# Nanobody mutations against a bacterial cupin domain-containing protein

Target sequence: MEAHTFELKTPYLKKGRSHKILAQTDLMNVAIKYYNEGGENTLHAHPTEDHVFIVLDGEATFYNKEGAATVVRKGQGILIPKKWYYWFQNTGGKPLIILRFGASRERGMIARTGTDGKPLSSRSAENKHVDAVPIEGSYWSL

Starting nanobody, numbered sequentially: DVQLQESGGGLVQAGGSLRLSCAASGSLLSMNIVGWWRQAPGKEREFVARIFKDGSTDLADSVKGRFTISIDSAENTLALQMNRLKPEDTAVYYCFAINKRRYWGQGTQVTVSS

Predicted starting complex, target first:
């Protein structure tokens, strides 16, 4: 694997959410995520992967398994350790642009689990699927 | 499918008080967030106050100590008690609620005269 560069850039959406991998190795990944209204995952945990989220624009509210809310604003971040149950949603008045780092000591076969401890996919009934509808030629960037 | 209706706006002298109310067609206690935003002429809409589902509250710095937000579960109404009003508080106040969607009221005018 060679070093490569990437940009913090993602299309604006009319609706939905998007997820773009910017960098990835065996041990870590970096993604830029876009959230309009909706498209949130339900409460889940990652069995083997720690996550850091950094809000680049807008505002996100993170909820733990007890429902306690933590507001994360532009320029702030949150660490979500592996096996920690959470979900988040855009709670600002504009699109949420959020950077996600994932890191693990080992690659697991199960990306996320529900509160029943079973595998939970992004397309399951517990996850609200909202198709992305991009605005042609319109991009968010730093 | 949630409808929000504000009331209680009006004209008040600086230093006075107003109580805004927001009636909802669905349970406010079931929402992830309920609250108030405002928009003054020529300005962007700004956050005022909110209540999270766990009962915790968040208020903008500009209104902290002067405004109080509460839910009346029996009436299923959201209230904003506004004390020590300043001319800078003049705006249209919007009730909002969030679950998987955002719901907004039509707004109620608050005008604070000197």
């Amino acid at each position: 694997m060679e070093a490569h560069t990437f940009e913090l850039k993602t299309p604006y959406l009319k609706k939905g959410r998007s997820h773009k991998i910017l960098a990835q190795t065996d041990l870590m990944n970096v993604a830029i995520k876009y959230y309009n209204e909706g498209g949130e995952n339900t409460l889940h945990a990652h069995p083997t992967e720690d996550h850091v989220f950094i809000v680049l624009d807008g505002e996100a509210t993170f909820y733990n398994k007890e429902g306690a809310a933590t507001v994360v604003r532009k320029g702030q971040g949150i660490l979500i350790p592996k096996k920690w149950y959470y979900w988040f949603q855009n709670t600002g008045g504009k699109p949420l642009i959020i950077l996600r780092f994932g890191a693990s000591r080992e690659r697991g076969m199960i990306a996320r689990t529900g509160t029943d401890g079973k595998p939970l996919s992004s397309r399951s009934a517990e996850n609200k699927h909202v198709d992305a509808v991009p605005i042609e030629g319109s991009y968010w960037s730093l | 499918d949630v409808q929000l209706q504000e009331s209680g706006g009006g004209l008040v002298q600086a230093g006075g008080s107003l109580r805004l109310s927001c009636a909802a067609s669905g349970s406010l206690l079931s929402m992830n967030i309920v609250g108030w935003w405002r928009q003054a002429p020529g300005k962007e809409r700004e956050f005022v106050a909110r209540i999270f589902k766990d009962g915790s509250t968040d208020l903008a710095d500009s209104v902290k100590g002067r405004f109080t937000i509460s839910i009346d579960s029996a009436e299923n109404t959201l209230a904003l008690q506004m004390n020590r009003l300043k001319p800078e508080d003049t705006a249209v106040y919007y009730c909002f609620a969030i679950n998987k969607r955002r719901y907004w009221g039509q707004g109620t005018q608050v005008t604070v005269s000197s």

All structures and binding outcomes here were computed with a model, not measured.

## N32R/F52L

In the nanobody, N32 of CDR1 rested against target W87, while F52 of CDR2 covered target T61, A69 and V71. The double mutant was a far poorer predicted binder and could not be placed reliably. Arginine may have crowded its site, or leucine covered less of the largely nonpolar patch.

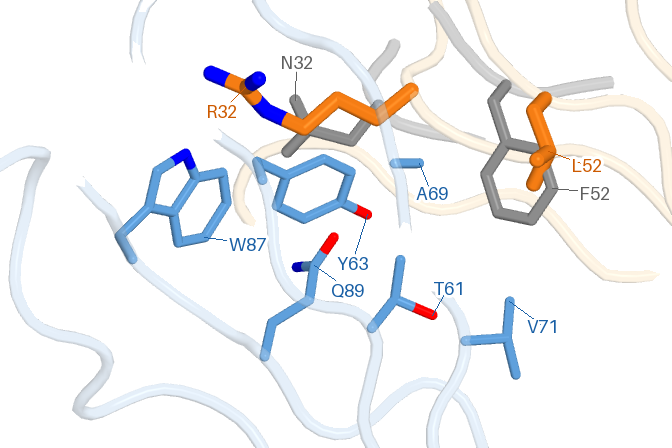
F52L and N32R near target T61, A69, V71 and W87, with old side chains gray, new ones orange and target residues blue. These views use one predicted model apiece and draw its polar contacts as dashes; the discussion ignores those that don't recur across predictions.

## I33L/F52Y/K100R/R102Q

I33 touched target T91, and F52 covered its patch. In CDR3, K100 lay against target K128, while R102 contacted target E37 and hydrogen-bonded to N90 and G92. The modelled interface deteriorated sharply, leaving no dependable pose. Shortening R102 may have broken its bonding network, though no mutation was isolated.

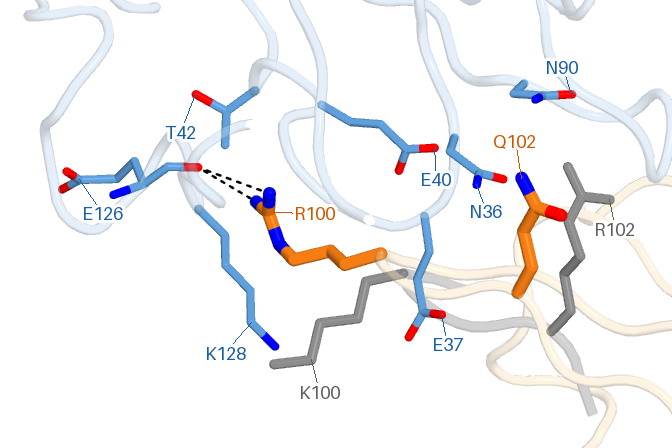
R102Q and K100R near target E37, N90 and K128.

## D54Q

D54 of CDR2 hydrogen-bonded to the backbone of target A69. With glutamine, the score was essentially unchanged. Q54 only grazed target G67 and A68, suggesting that the bond was dispensable.

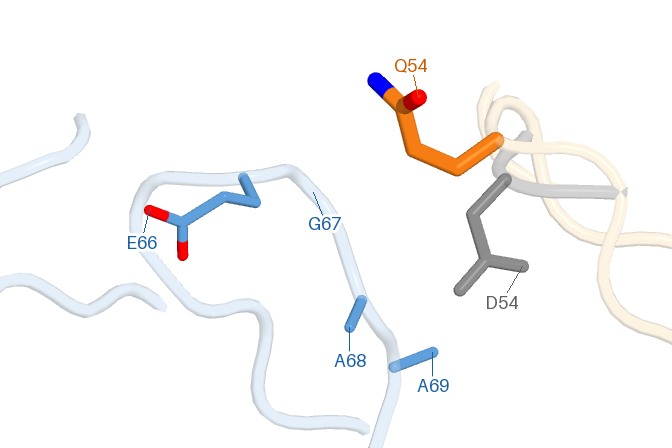
D54Q beside target G67, A68 and A69.

## D54N/N99Y/R101K/R102W

D54 and the backbone of N99 bonded to target A69 and Q89 respectively, R101 brushed target E37, and R102 engaged the target's N90 loop. The design was about as likely to bind, by the model, and the starting sequence remained the current lead.

W102 spread over target E37, N90, G93 and K94, and I98 reached target T91. Y99 kept its backbone bond, but the A69 bond and K100's contact with K128 disappeared. Gains and losses may have cancelled.

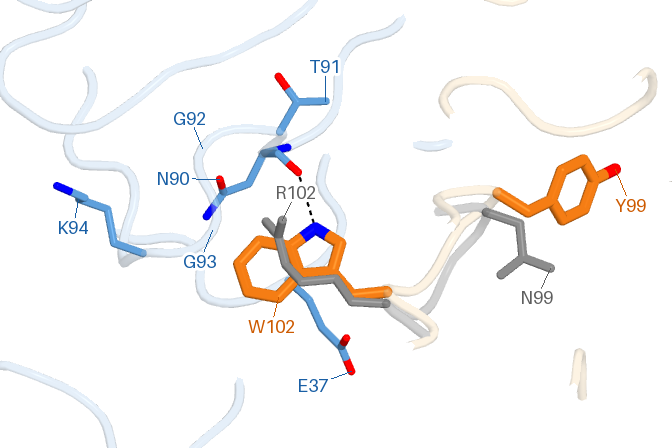
R102W and N99Y near target E37, N90, G93 and K94.

## N32T/R50Y/D58Y/R102N

N32 touched target W87, and R102 bonded to target N90 and G92. In CDR2, R50 and D58 formed salt bridges with target E59 and R73 respectively. This design was far inferior by the score, with no trustworthy placement. Removing those complementary charges was one plausible cause.

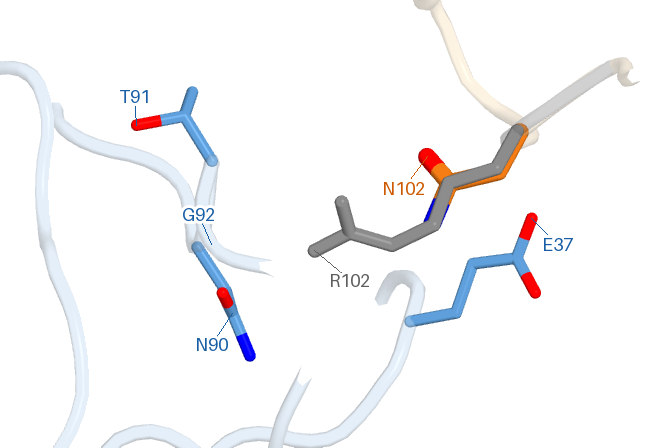
R102N, laid onto the earlier pose, near target E37, N90 and G92.

## N32D/R102W

N32 leaned on target W87, and R102 lay along target E37 and N90. The modelled interface improved, and this design became the current lead.

D32 kept the W87 contact and added a hydrogen bond to target Q89, a suitable partner for a carboxylate. W102 lay across target N36, E37, N90, G93 and K94, bonding to the N90 backbone. I98 gained target T91, while D54 lost its A69 bond. The broad indole probably suited these loops, although the earlier design containing it had brought no gain, so D32 may also have mattered.

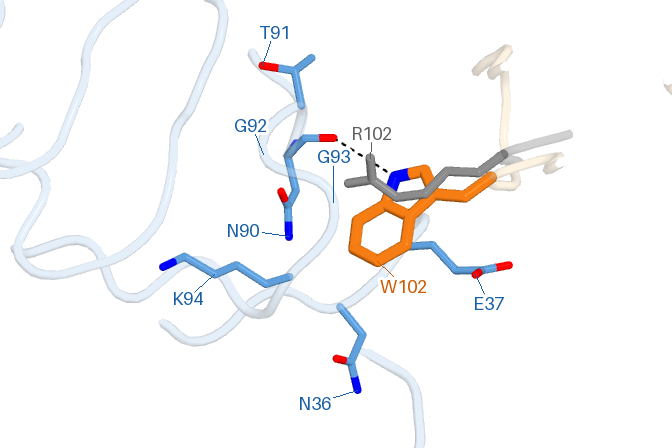
R102W among target N36, E37, N90, G93 and K94.

## D32S/W102N

D32 bonded to target Q89, and W102 spanned the target's E37 and N90 loops. The model judged the mutant much less likely to bind and found no convincing pose. Both replacements were smaller and may have fallen short of their partners.

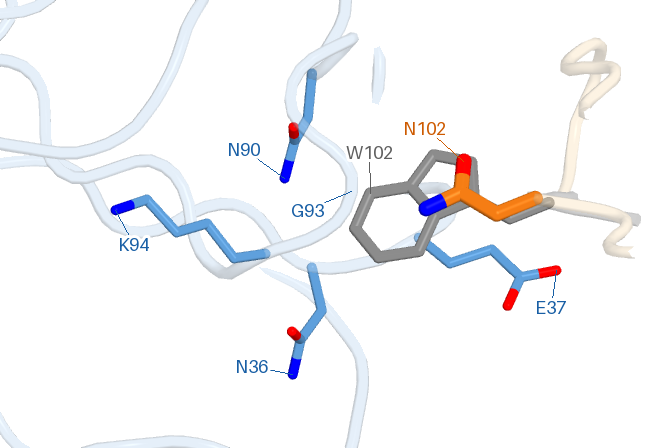
W102N near target E37, N90, G93 and K94.

## D32P/I98V/K100R/W102Y

D32 met target W87 and Q89, I98 touched target T91, K100 touched target K128, and W102 covered the target loops. The result was a much poorer predicted binder whose position was uncertain. Keeping an aromatic ring at 102 did not preserve the complex, though any of the mutations could have been responsible.

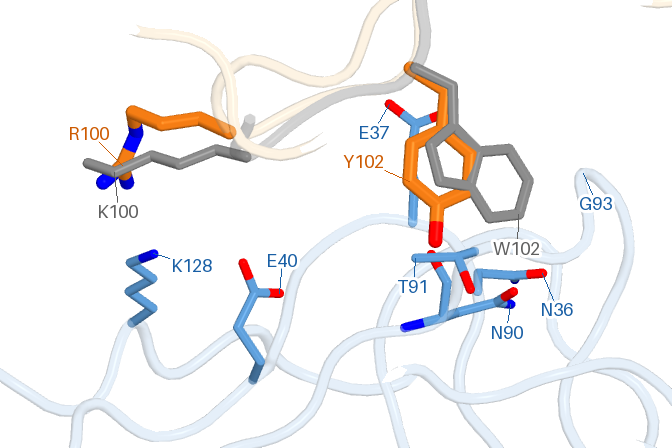
W102Y and K100R, laid onto the earlier pose, near target E37, N90 and K128.

## D32H

D32 sat against target W87 and hydrogen-bonded to Q89. Histidine was inferior by the score. H32 touched both residues without the hydrogen bond, and K100 lay near the like charge of target K128. Contact alone apparently could not replace the carboxylate's interaction.

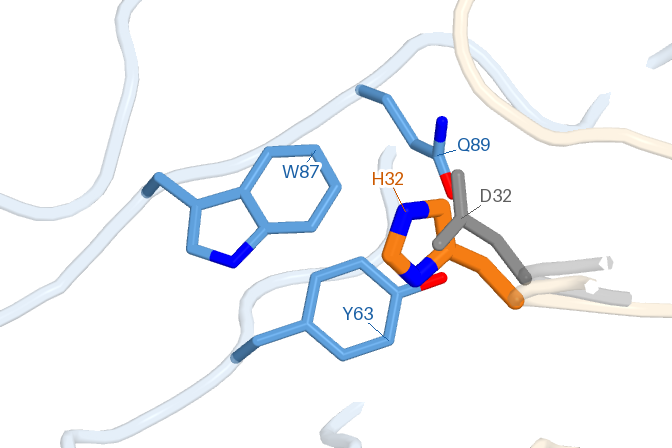
D32H beside target Y63, W87 and Q89.

## W102H

W102 covered the target from N36 and E37 to G93 and K94. With histidine, the modelled interface deteriorated severely, and no reliable pose remained. This single mutation exposed the importance of position 102: a small ring probably lacked the reach of tryptophan or the original arginine.

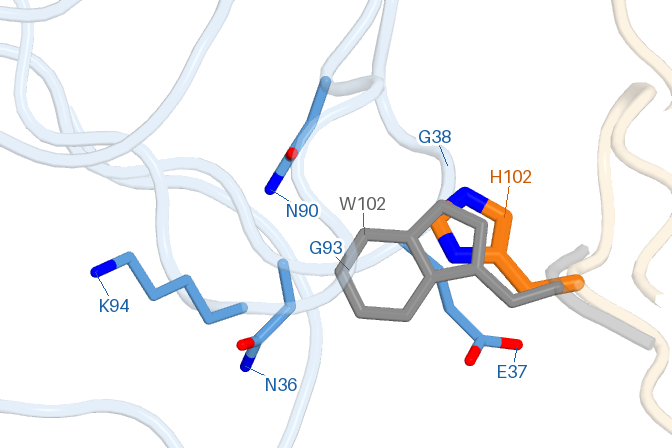
W102H, laid onto the earlier pose, near target E37, N90, G93 and K94.

## D54Q

In the current lead, D54 only skimmed target G67, A68 and A69. The glutamine variant was a better predicted binder and took over as the lead. Q54 settled against target G67, perhaps through its longer reach. Since the same mutation had been neutral earlier, the benefit seemed to depend on context.

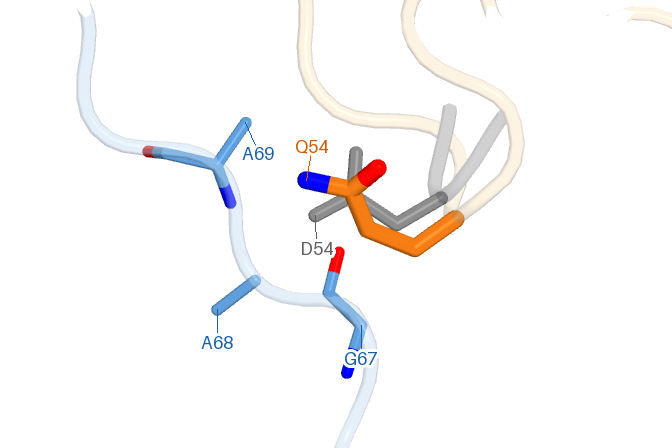
D54Q beside target G67, A68 and A69.

## S30G/I33P/Q54D/R101W

S30 had no persistent target contact, I33 touched target T91, Q54 touched target G67, and R101 formed a salt bridge with target E37. The new design was superior by the score and became the current lead.

G30 remained free of steady contact, P33 kept T91, and W101 lay against E37. D54 met target A68 and regained the A69 bond. D32 shifted from target W87 to Y63 and now bonded to Q89 through its backbone. Proline may have favorably constrained CDR1, but its contribution was not isolated.

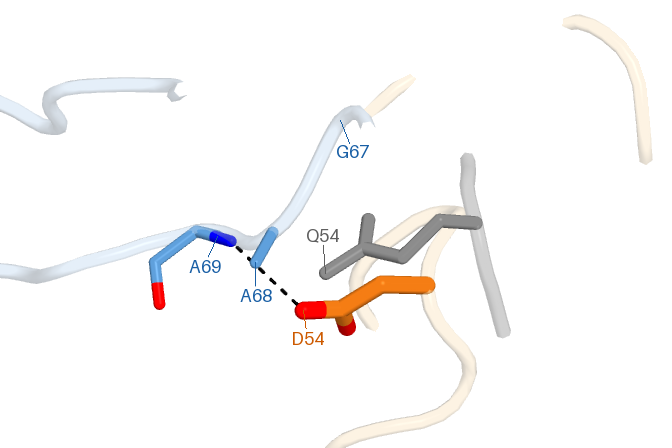
Q54D beside target G67, A68 and A69.

## D54Q

D54 now touched target A68 and bonded to the A69 backbone. Glutamine left predicted binding about level, so aspartate stayed. Q54 touched target G67 and bonded to the E66 backbone, apparently trading one polar anchor for a comparable one.

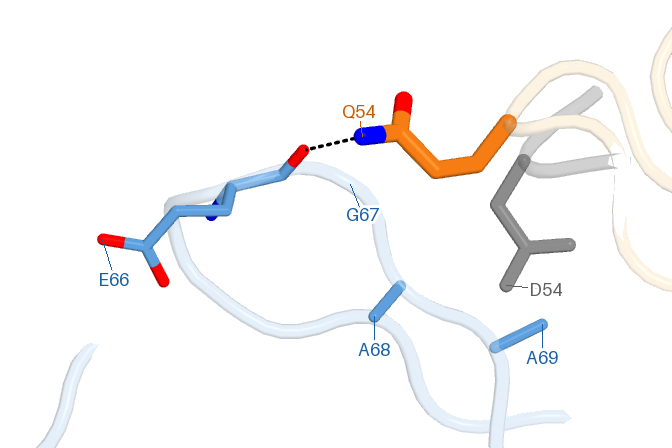
D54Q along target E66, G67, A68 and A69.

## D32Q/F52L/D54N/D58A

D32 met target Y63 and Q89, F52 covered target T61, A69 and V71, D54 bonded to target A69, and D58 paired with target R73. The mutant was far less likely to bind, by the model, and had no well-defined placement. Losing the aromatic cover and the salt bridge together may have been costly.

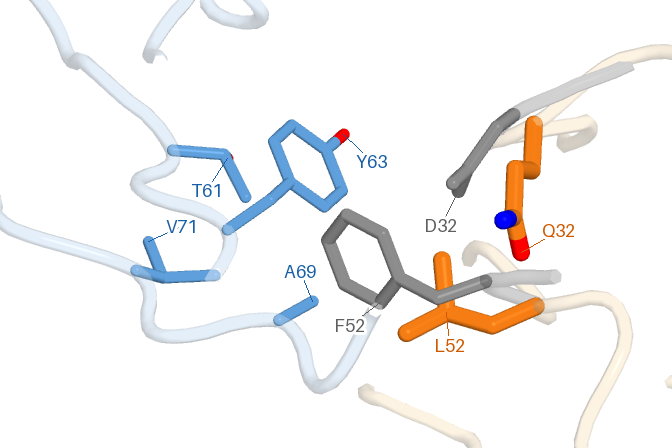
F52L and D32Q, laid onto the earlier pose, near target T61, Y63, A69 and V71.

## D32N/R50T/F96Y/I98M

D32 touched target Y63, while R50 paired with target E59 and bonded to the T91 backbone. In CDR3, F96 grazed target T91, and I98 lay against target Q89 and T91. The modelled interface deteriorated greatly, with no credible pose. Threonine could offer neither arginine's charge nor its reach, making R50T a suspect.

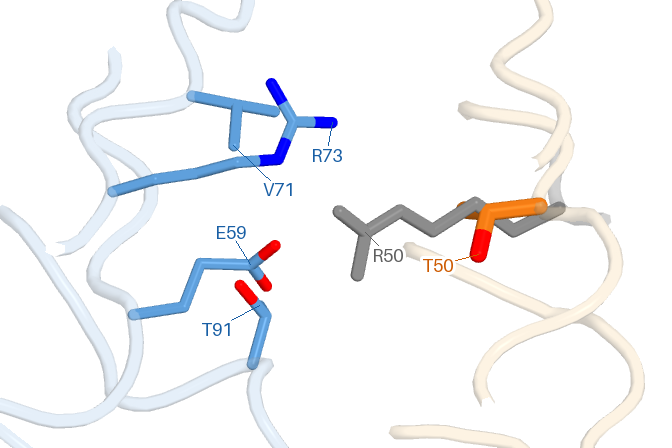
R50T, laid onto the earlier pose, near target E59, R73 and T91.

## D54Q/W101R

D54 engaged target A68 and A69, and W101 rested on target E37. The design scored on a par with the current lead, which was kept. Q54 touched G67, and R101 touched E37 without a salt bridge. Since D54Q alone had been neutral, position 101 appeared to accept either large side chain.

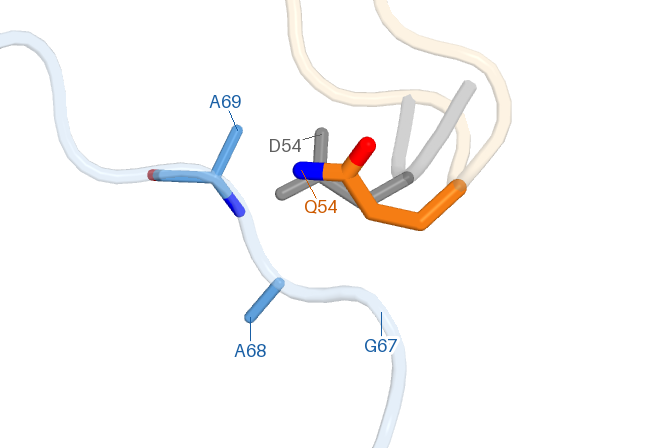
D54Q beside target G67, A68 and A69.

## G30S

G30 of CDR1 made no lasting contact with the target. Restoring serine made no clear difference to predicted binding, and glycine was retained. S30 also lacked steady contacts, suggesting that S30G had contributed little earlier.

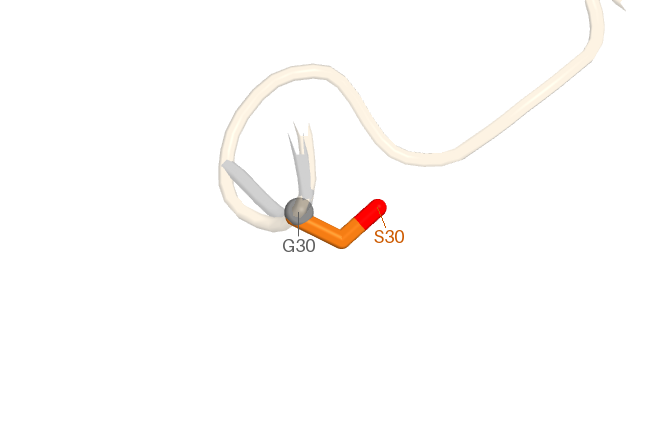
G30S, with no target residue close enough to be drawn.

## D32Y/F96L

D32 touched target Y63 and bonded through its backbone to Q89, while F96 brushed target T91. The design was a poorer predicted binder and was set aside. Y32 only grazed Q89, L96 made no steady contact, and D54 lost target A68 and A69. A new backbone bond between K100 and target G38 did not compensate. Tyrosine's bulk may have displaced the nanobody, though F96L could have contributed.

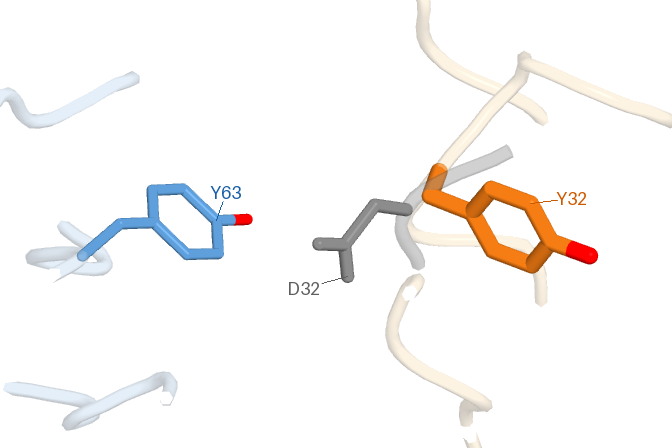
D32Y near target Y63.

## What the predictions favored

The best design carried S30G/N32D/I33P/R101W/R102W and was a far better predicted binder than the start, with a confidently modelled interface.

Final sequence: DVQLQESGGGLVQAGGSLRLSCAASGSLLGMDPVGWWRQAPGKEREFVARIFKDGSTDLADSVKGRFTISIDSAENTLALQMNRLKPEDTAVYYCFAINKWWYWGQGTQVTVSS

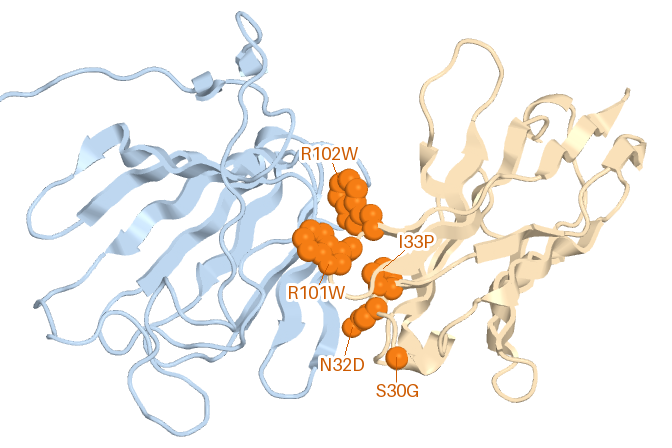
The final complex, with the target pale blue, the nanobody pale orange and side chains differing from the start as orange spheres.

The predictions favored a large side chain at nanobody position 102, tryptophan in the best design, across the target's E37 and N90 loops. At 32 they favored a compact aspartate near target Y63 and Q89. Nonpolar P33 and I98 met target T91, and framework W37 touched target G92.

In CDR2, aromatic F52 covered target T61, A69 and V71, while positive R50 and negative D58 matched target E59 and R73. Every design altering these nanobody residues scored far lower, though always with other mutations present. Position 54 accepted aspartate or glutamine, 101 tryptophan or arginine, and 30 glycine or serine. The predictions argued most directly against histidine at 102 or 32, and more tentatively against other smaller residues at 102, bulky ones at 32, and removal of the CDR2 ring or salt bridges.